Biochemist: The target is a DUF448 domain-containing protein from a Bacillota bacterium, possibly just one domain of it, and the binder is a nanobody.

Target: MVKVKKIPMRQCIACRNQKPKRELVRIVRNNQGQLLFDQKGKLPGRGAYLCVSADCLRKAVKENLFARHLDIKPDAALLAQLENLIGDNPD

Starting design: QVQLQESGGGLVQAGGSLRLSCAASGRSISRYNMGWFRQAPGKEREFVAAIWVVDGSTNYADSVKGRFTISRDNAKNTVYLQMNSLKPEDTAVYYCAAARVAYQEGDYQYWGQGTQVTVSS

Predicted complex (target, then binder):
């Protein structure tokens, strides 16, 4: 029988769709005022979630959605990480 | 879509070593978190090892720590599992898996067909 696991759902800050957390990258504001890519999902702090989608990344950057949701803007290093990881459309 | 093919399995005596390879195609593994899983007859598939895409950090199941090493070679688009000090309990079909996001073991979305490893006494 299929075991039904409760899959955590989060809203993408760009497209605003609810999706399983495993389909979203997590960006975290730490207690030192930095935004970090949380690749293992274990960093403490308030997080924002973004689809693994170039369209969503482009919108988040163009409309300053990281700053809007996390109160500080991402630095160039974080943006480069995100572009390198999700810059082409995976789906 | 990333497609994965394992190789390097076979029959080996206990105490021996074997290196498994996972060749990826369709997409570069430089954008994926990679893992190895195994399934022994009559048992559920279990986690063996993972390597994370951003920083290359690794994690291992307790049963293989110190004996197995996962590594990646982005230029060859290939992930490896070096298995040392093999035990009969390591006998299983080994699967390579990939995920764009790997917060937990259930997050792996793309799977190879598996390669058989048999460790004799």
């Amino acid at each position: 029988m299929v075991k039904v696991k409760k899959i955590p759902m989060r809203q993408c800050i760009a497209c605003r769709n609810q999706k399983p957390k495993r389909e979203l990258v997590r960006i975290v504001r730490n207690n030192q005022g930095q935004l970090l890519f949380d690749q293992k999902g274990k960093l403490p702090g308030r997080g924002a979630y973004l689809c693994v989608s170039a369209d969503c990344l482009r919108k988040a950057v163009k409309e300053n959605l990281f700053a809007r949701h996390l109160d500080i803007k991402p630095d160039a290093a974080l943006l480069a990480q995100l572009e390198n990881l999700i810059g082409d459309n995976p789906d | 879509q990333v497609q994965l093919q394992e190789s390097g399995g076979g029959l080996v005596q206990a105490g021996g070593s074997l290196r498994l390879s996972c060749a990826a195609s369709g997409r570069s593994i430089s954008r994926y978190n990679m893992g190895w899983f195994r399934q022994a007859p009559g048992k559920e598939r279990e986690f063996v090892a993972a390597i994370w895409v951003v920083d290359g950090s690794t994690n291992y199941a307790d049963s293989v720590k110190g004996r197995f090493t996962i590594s990646r070679d982005n230029a060859k688009n290939t992930v490896y599992l070096q298995m040392n000090s093999l035990k009969p309990e390591d006998t299983a079909v080994y699967y390579c898996a990939a995920a764009r996001v790997a917060y937990q073991e259930g997050d792996y979305q793309y799977w190879g067909q598996g390669t058989q490893v048999t460790v004799s006494s």

How does it sit?

Structural biologist: Every structure and outcome here is computed rather than measured. Numbering runs sequentially along each chain. In CDR3, Y103 lies against the target's K21, Q39, K40 and G41 and hydrogen-bonds to the backbone of L24 and R26. The binder's V101 and D107 meet R22, while R100 touches V52 and bonds to the backbone of L85. In CDR2, W52 rests on Q39 and K40, V54 covers F37 and Q81, and D55 bonds to Q39. From CDR1, R31 bonds to the backbone of the target's N84.

Biochemist: Round one is V53→F + Q109→D. The binder's V53 grazes the target's Q39 and L85, and Q109, in CDR3, makes no lasting contact. What happens?

Structural biologist: Predicted affinity decreases sharply, and the nanobody cannot be placed reliably. Added bulk or added charge could be responsible; this pair cannot separate them.

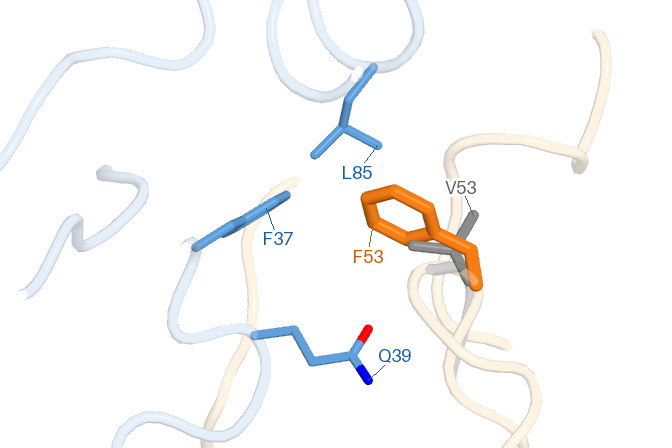
V53→F overlaid on the earlier pose near F37, Q39 and L85, with the old side chain gray, the new one orange and target residues blue. Only one of the repeated predictions is pictured each time, with dashes for its possible hydrogen bonds; the text follows the consensus of the predictions, so the two can differ.

Biochemist: What about V101→L, where valine leans on the target's R22?

Structural biologist: It gives a large predicted loss, with no dependable pose. Leucine is also hydrophobic, but it is longer and branches farther out, so shape may matter here.

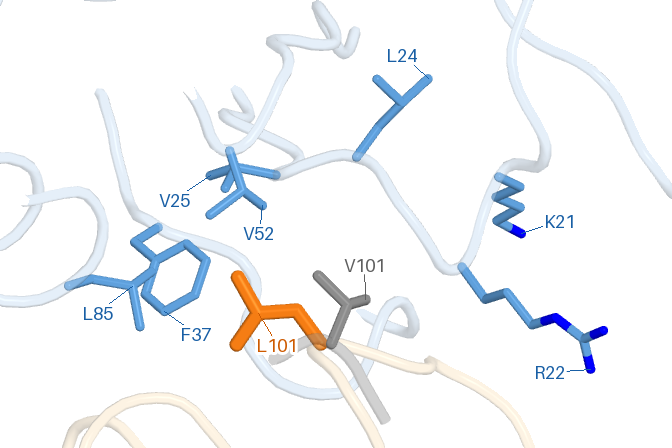
V101→L with the target's K21, R22, L24, V25, F37, V52 and L85.

Biochemist: Then V54→I + D55→G, at the residues that cover the target's F37 and Q81 and bond to its Q39?

Structural biologist: Together they are predicted to weaken binding greatly, leaving the placement uncertain. Glycine has no side chain to bond with and may loosen CDR2, while isoleucine may crowd F37. Neither is isolated.

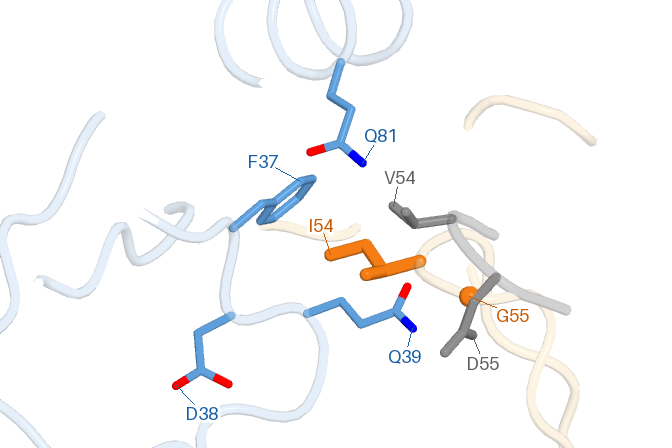
V54→I + D55→G overlaid on the earlier pose beside the target's F37, D38, Q39 and Q81.

Biochemist: And V101→E, putting an acid where valine meets the target's R22?

Structural biologist: Predicted affinity decreases steeply, and no convincing complex forms, despite the opposite charges. Taken with leucine, this suggests the spot suits a short, compact side chain.

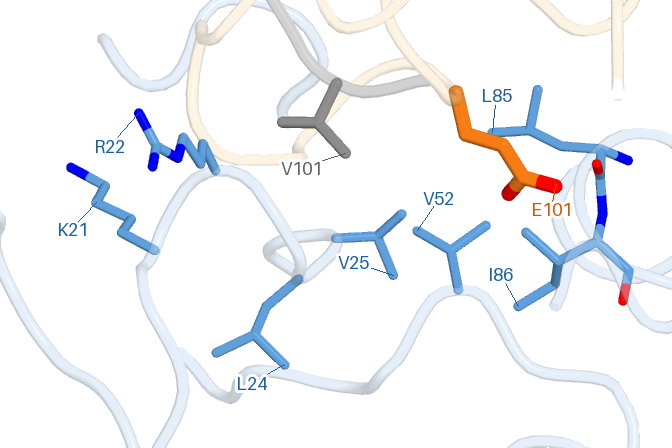
V101→E overlaid on the earlier pose among the target's K21, R22, L24, V25, V52, L85 and I86.

Biochemist: How does Q109→D fare alone, given that the glutamine has no regular partner on the target?

Structural biologist: The predicted loss is large, and the pose is unresolved. Contacts don't explain it, though an effect on the shape of CDR3 is possible.

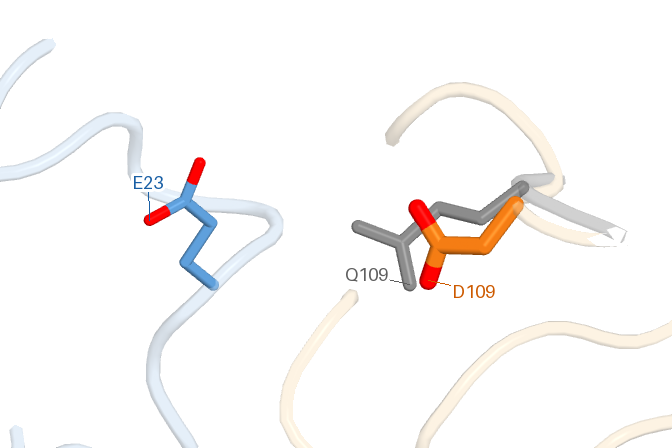
Q109→D overlaid on the earlier pose near the target's E23.

Biochemist: S57→N changes a CDR2 serine that just brushes the target's Q39 and K40. What follows?

Structural biologist: A marked predicted loss, without a trustworthy pose. So light a contact explains little, but there may be limited room beside that target loop.

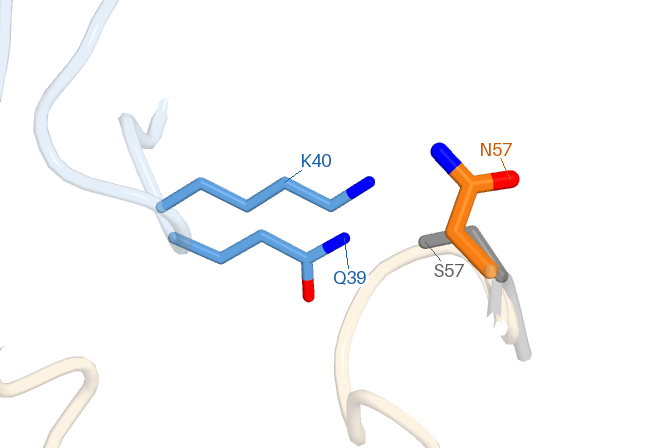
S57→N overlaid on the earlier pose by the target's Q39 and K40.

Biochemist: What of R31→S? The arginine bonds to the backbone of the target's N84.

Structural biologist: That is predicted to weaken binding substantially, and the docking becomes doubtful. Backbone carbonyls at the end of a helix suit a long, positive hydrogen-bond donor, and serine probably cannot reach them.

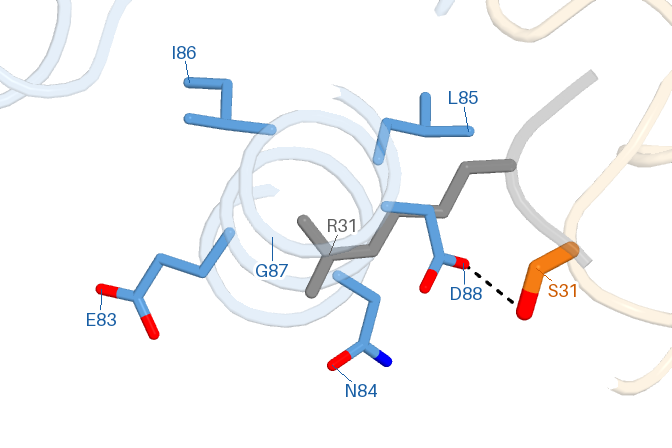
R31→S with the target's E83, N84, L85, I86, G87 and D88.

Biochemist: Also in CDR1 is S28→R, where the serine has no consistent target contact.

Structural biologist: Predicted affinity increases, and this becomes the current lead. R28 finds no steady partner either, but R31 gains a bond to the backbone of the target's L85. The effect may be indirect, through loop positioning or attraction to the target's acidic tail.

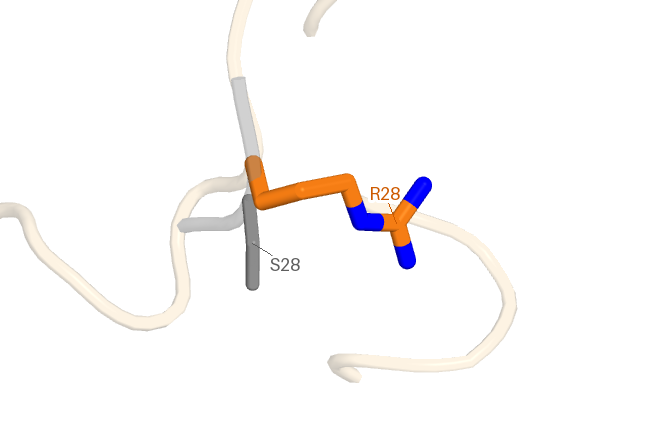
S28→R, with no target residue near enough to draw.

Biochemist: With R28 carried forward, what does Q109→D do? The glutamine still has no lasting contact.

Structural biologist: Against the current lead, predicted affinity decreases sharply, and again no pose is reliable. The cost appears in both backgrounds, unexplained by contacts.

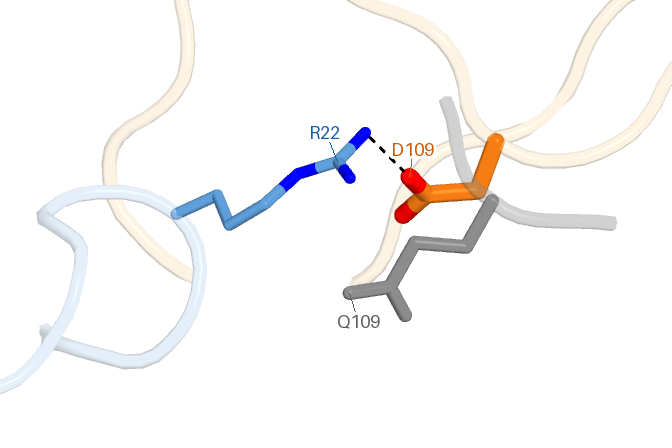
Q109→D near the target's R22.

Biochemist: And V53→F by itself? In the current lead, that valine sits against the target's L85.

Structural biologist: It brings a large predicted loss and an unsettled pose, so each half of the round-one pair is costly alone. The ring is probably too bulky for the space beside L85.

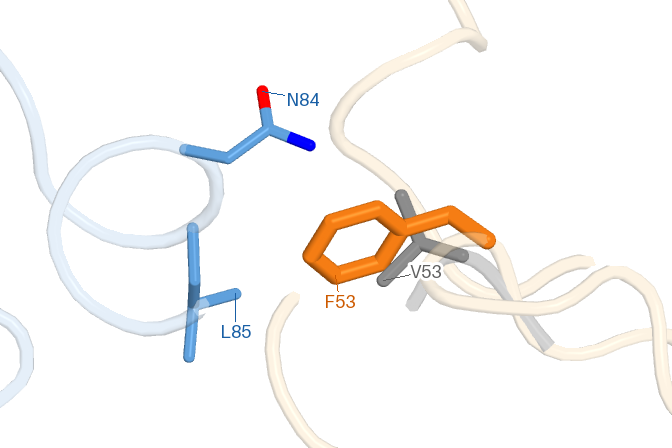
V53→F beside the target's N84 and L85.

Biochemist: Next is I29→S + Q104→D, in CDR1 and CDR3. Neither old residue stays in touch with the target.

Structural biologist: The pair is predicted to strengthen binding and joins R28 in the current lead. S29 lightly touches the target's D91, and D104 its K42. The binder's R28 now bonds to the backbone of G87 and, through its own backbone, to D91. The backbone of T58 bonds to the target's K40, while R100 loses contact with V52. Serine may let CDR1 settle against the tail, and aspartate may suit the nearby lysine, but neither can take the credit alone.

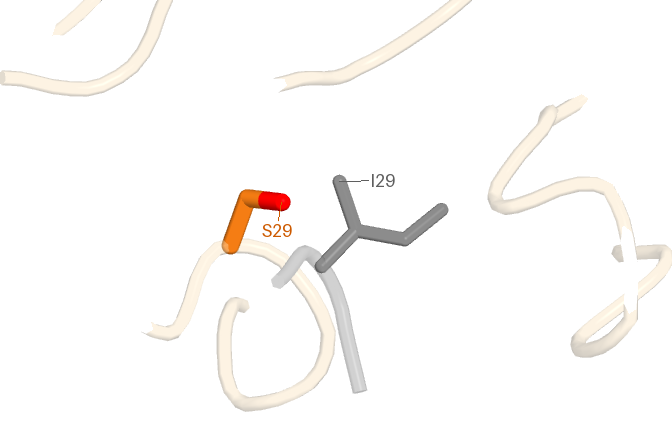
I29→S, with no target residue close enough to show.

Biochemist: What about Y103→D + Q109→L? Q109 still lacks a partner. The tyrosine contacts the target's K21, R22 and Q39 to G41, and bonds to the backbone of L24 and R26.

Structural biologist: There is a heavy predicted loss, with no credible placement. Aspartate probably cannot fill the ring's space or reach those backbone groups, even among basic neighbours. Position 109 has been sensitive too, so it may contribute.

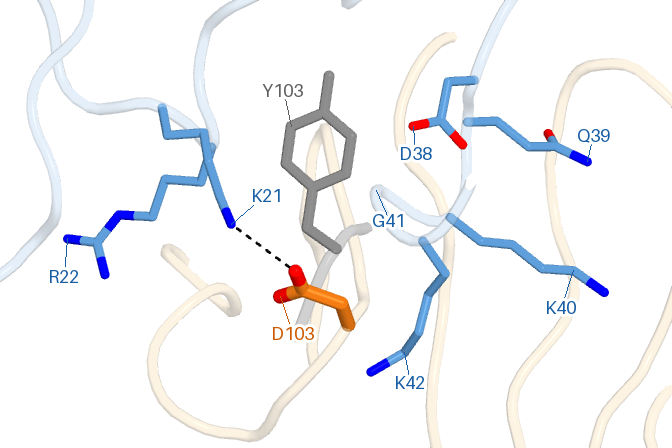
Y103→D among the target's K21, R22, D38, Q39, K40, G41 and K42.

Biochemist: And D107→F, where the aspartate lies against the target's R22?

Structural biologist: Predicted affinity decreases greatly, and the complex is poorly defined. Aromatic rings can stack on arginine, but a small acid seems to suit this positive patch better.

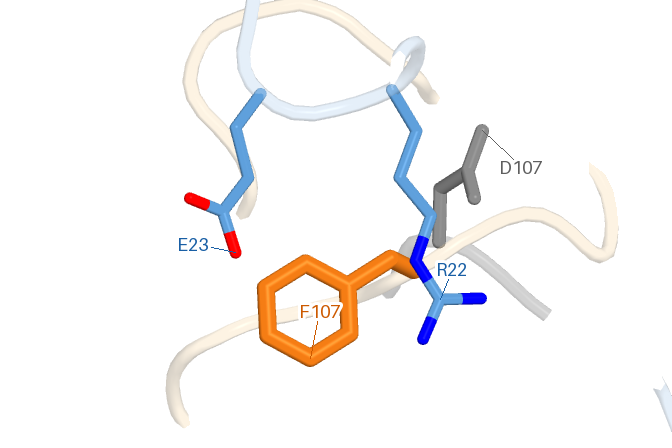
D107→F next to the target's R22 and E23.

Biochemist: How about V54→D + Y103→Q? The valine now covers the target's F37, Q81 and L85, and the tyrosine has the contacts just described.

Structural biologist: These are predicted to weaken binding severely, and no pose stands out. Aspartate puts a charge on a largely hydrophobic patch, and glutamine lacks tyrosine's broad, flat surface. Either could be enough.

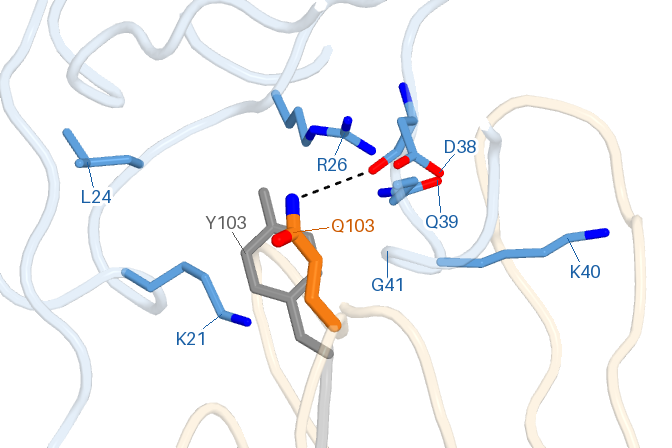
Y103→Q with the target's K21, L24, R26, D38, Q39, K40 and G41.

Biochemist: Consider R28→G + W52→Y. The arginine engages the target's G87 and D91, and the tryptophan rests on Q39 and K40, bonding to the backbone of Q39.

Structural biologist: The predicted loss is large, though a pose survives. G28 only skims the target's P90. Y52 still lies on Q39 and K40 but lacks the hydrogen bond, and the binder's R31 loses its hold on L85. A looser CDR1 and the missing indole donor are both plausible causes.

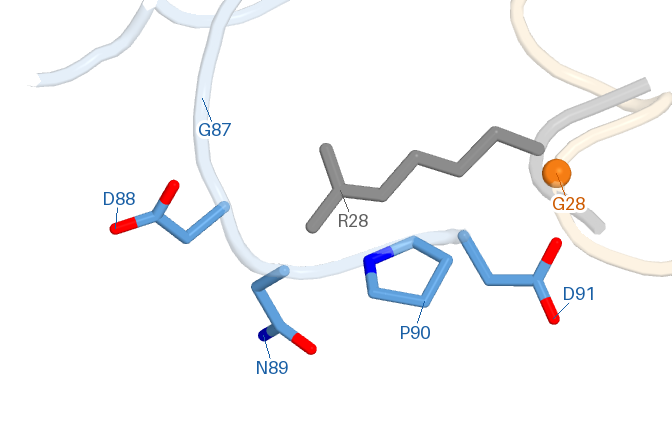
R28→G by the target's G87, D88, N89, P90 and D91.

Biochemist: And W52→T + V54→T, where tryptophan holds the target's Q39 and K40, and valine covers F37, Q81 and L85?

Structural biologist: Predicted affinity decreases drastically, with no well-defined pose. Threonine offers far less surface than tryptophan, and at 54 it keeps valine's shape but adds a hydroxyl near hydrophobic residues. Their shares are unknown.

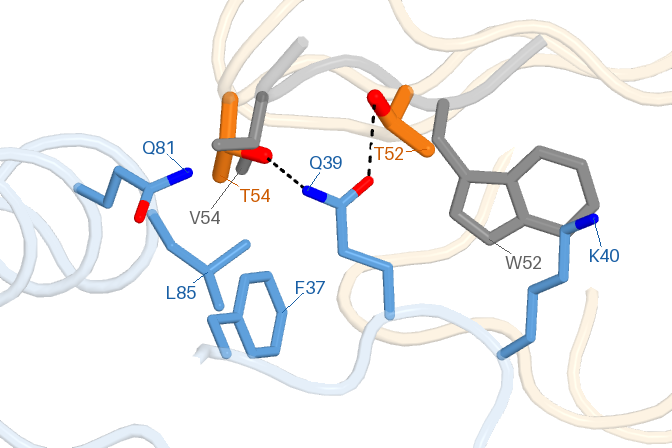
W52→T + V54→T with the target's F37, Q39, K40, Q81 and L85.

Biochemist: Which design comes out best overall?

Structural biologist: The one from round eleven, carrying S28→R + I29→S + Q104→D. It shows a large predicted gain over the start, with a confidently modelled interface.

Final design: QVQLQESGGGLVQAGGSLRLSCAASGRRSSRYNMGWFRQAPGKEREFVAAIWVVDGSTNYADSVKGRFTISRDNAKNTVYLQMNSLKPEDTAVYYCAAARVAYDEGDYQYWGQGTQVTVSS

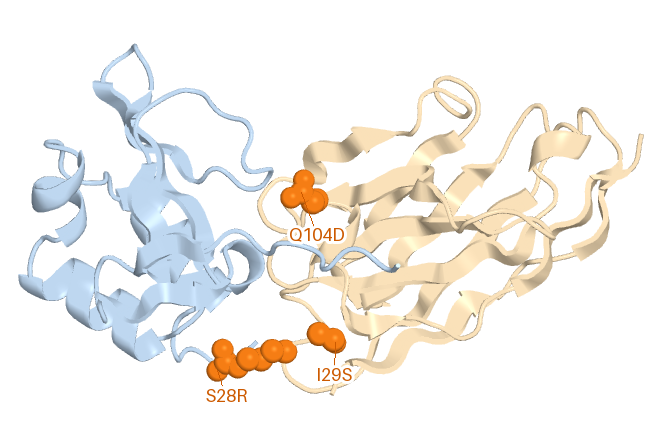
The whole final complex, with the target pale blue, the binder pale orange and the side chains that differ from the start as orange spheres.

Biochemist: So what does this target want from a binder?

Structural biologist: The predictions favor arginines at 28 and 31, facing the target's helix end and acidic tail. In the final model, R31 bonds to the backbone of N84, L85, G87 and N89 and forms a salt bridge with D91. They also favor compact valines at 53 and 101, serine at 57, and aspartate at 107 beside the target's R22.

The binder's Y103 and W52 spread aromatic surface over the target's loop around Q39 and K40, with D55, T58 and N59 adding hydrogen bonds. V54 covers the patch around F37, and R100 bonds to the backbone of L85. These roles rest on modelled contacts and, at most, paired changes; S29 and D104 are likewise supported only together.

The predictions argue against enlarging 53, 57, 101 or 107, shortening R31, or placing aspartate at 109. Less directly, they discourage shrinking the aromatics or making 54 polar. Positions without steady contact deserve attention too, since both predicted gains begin there.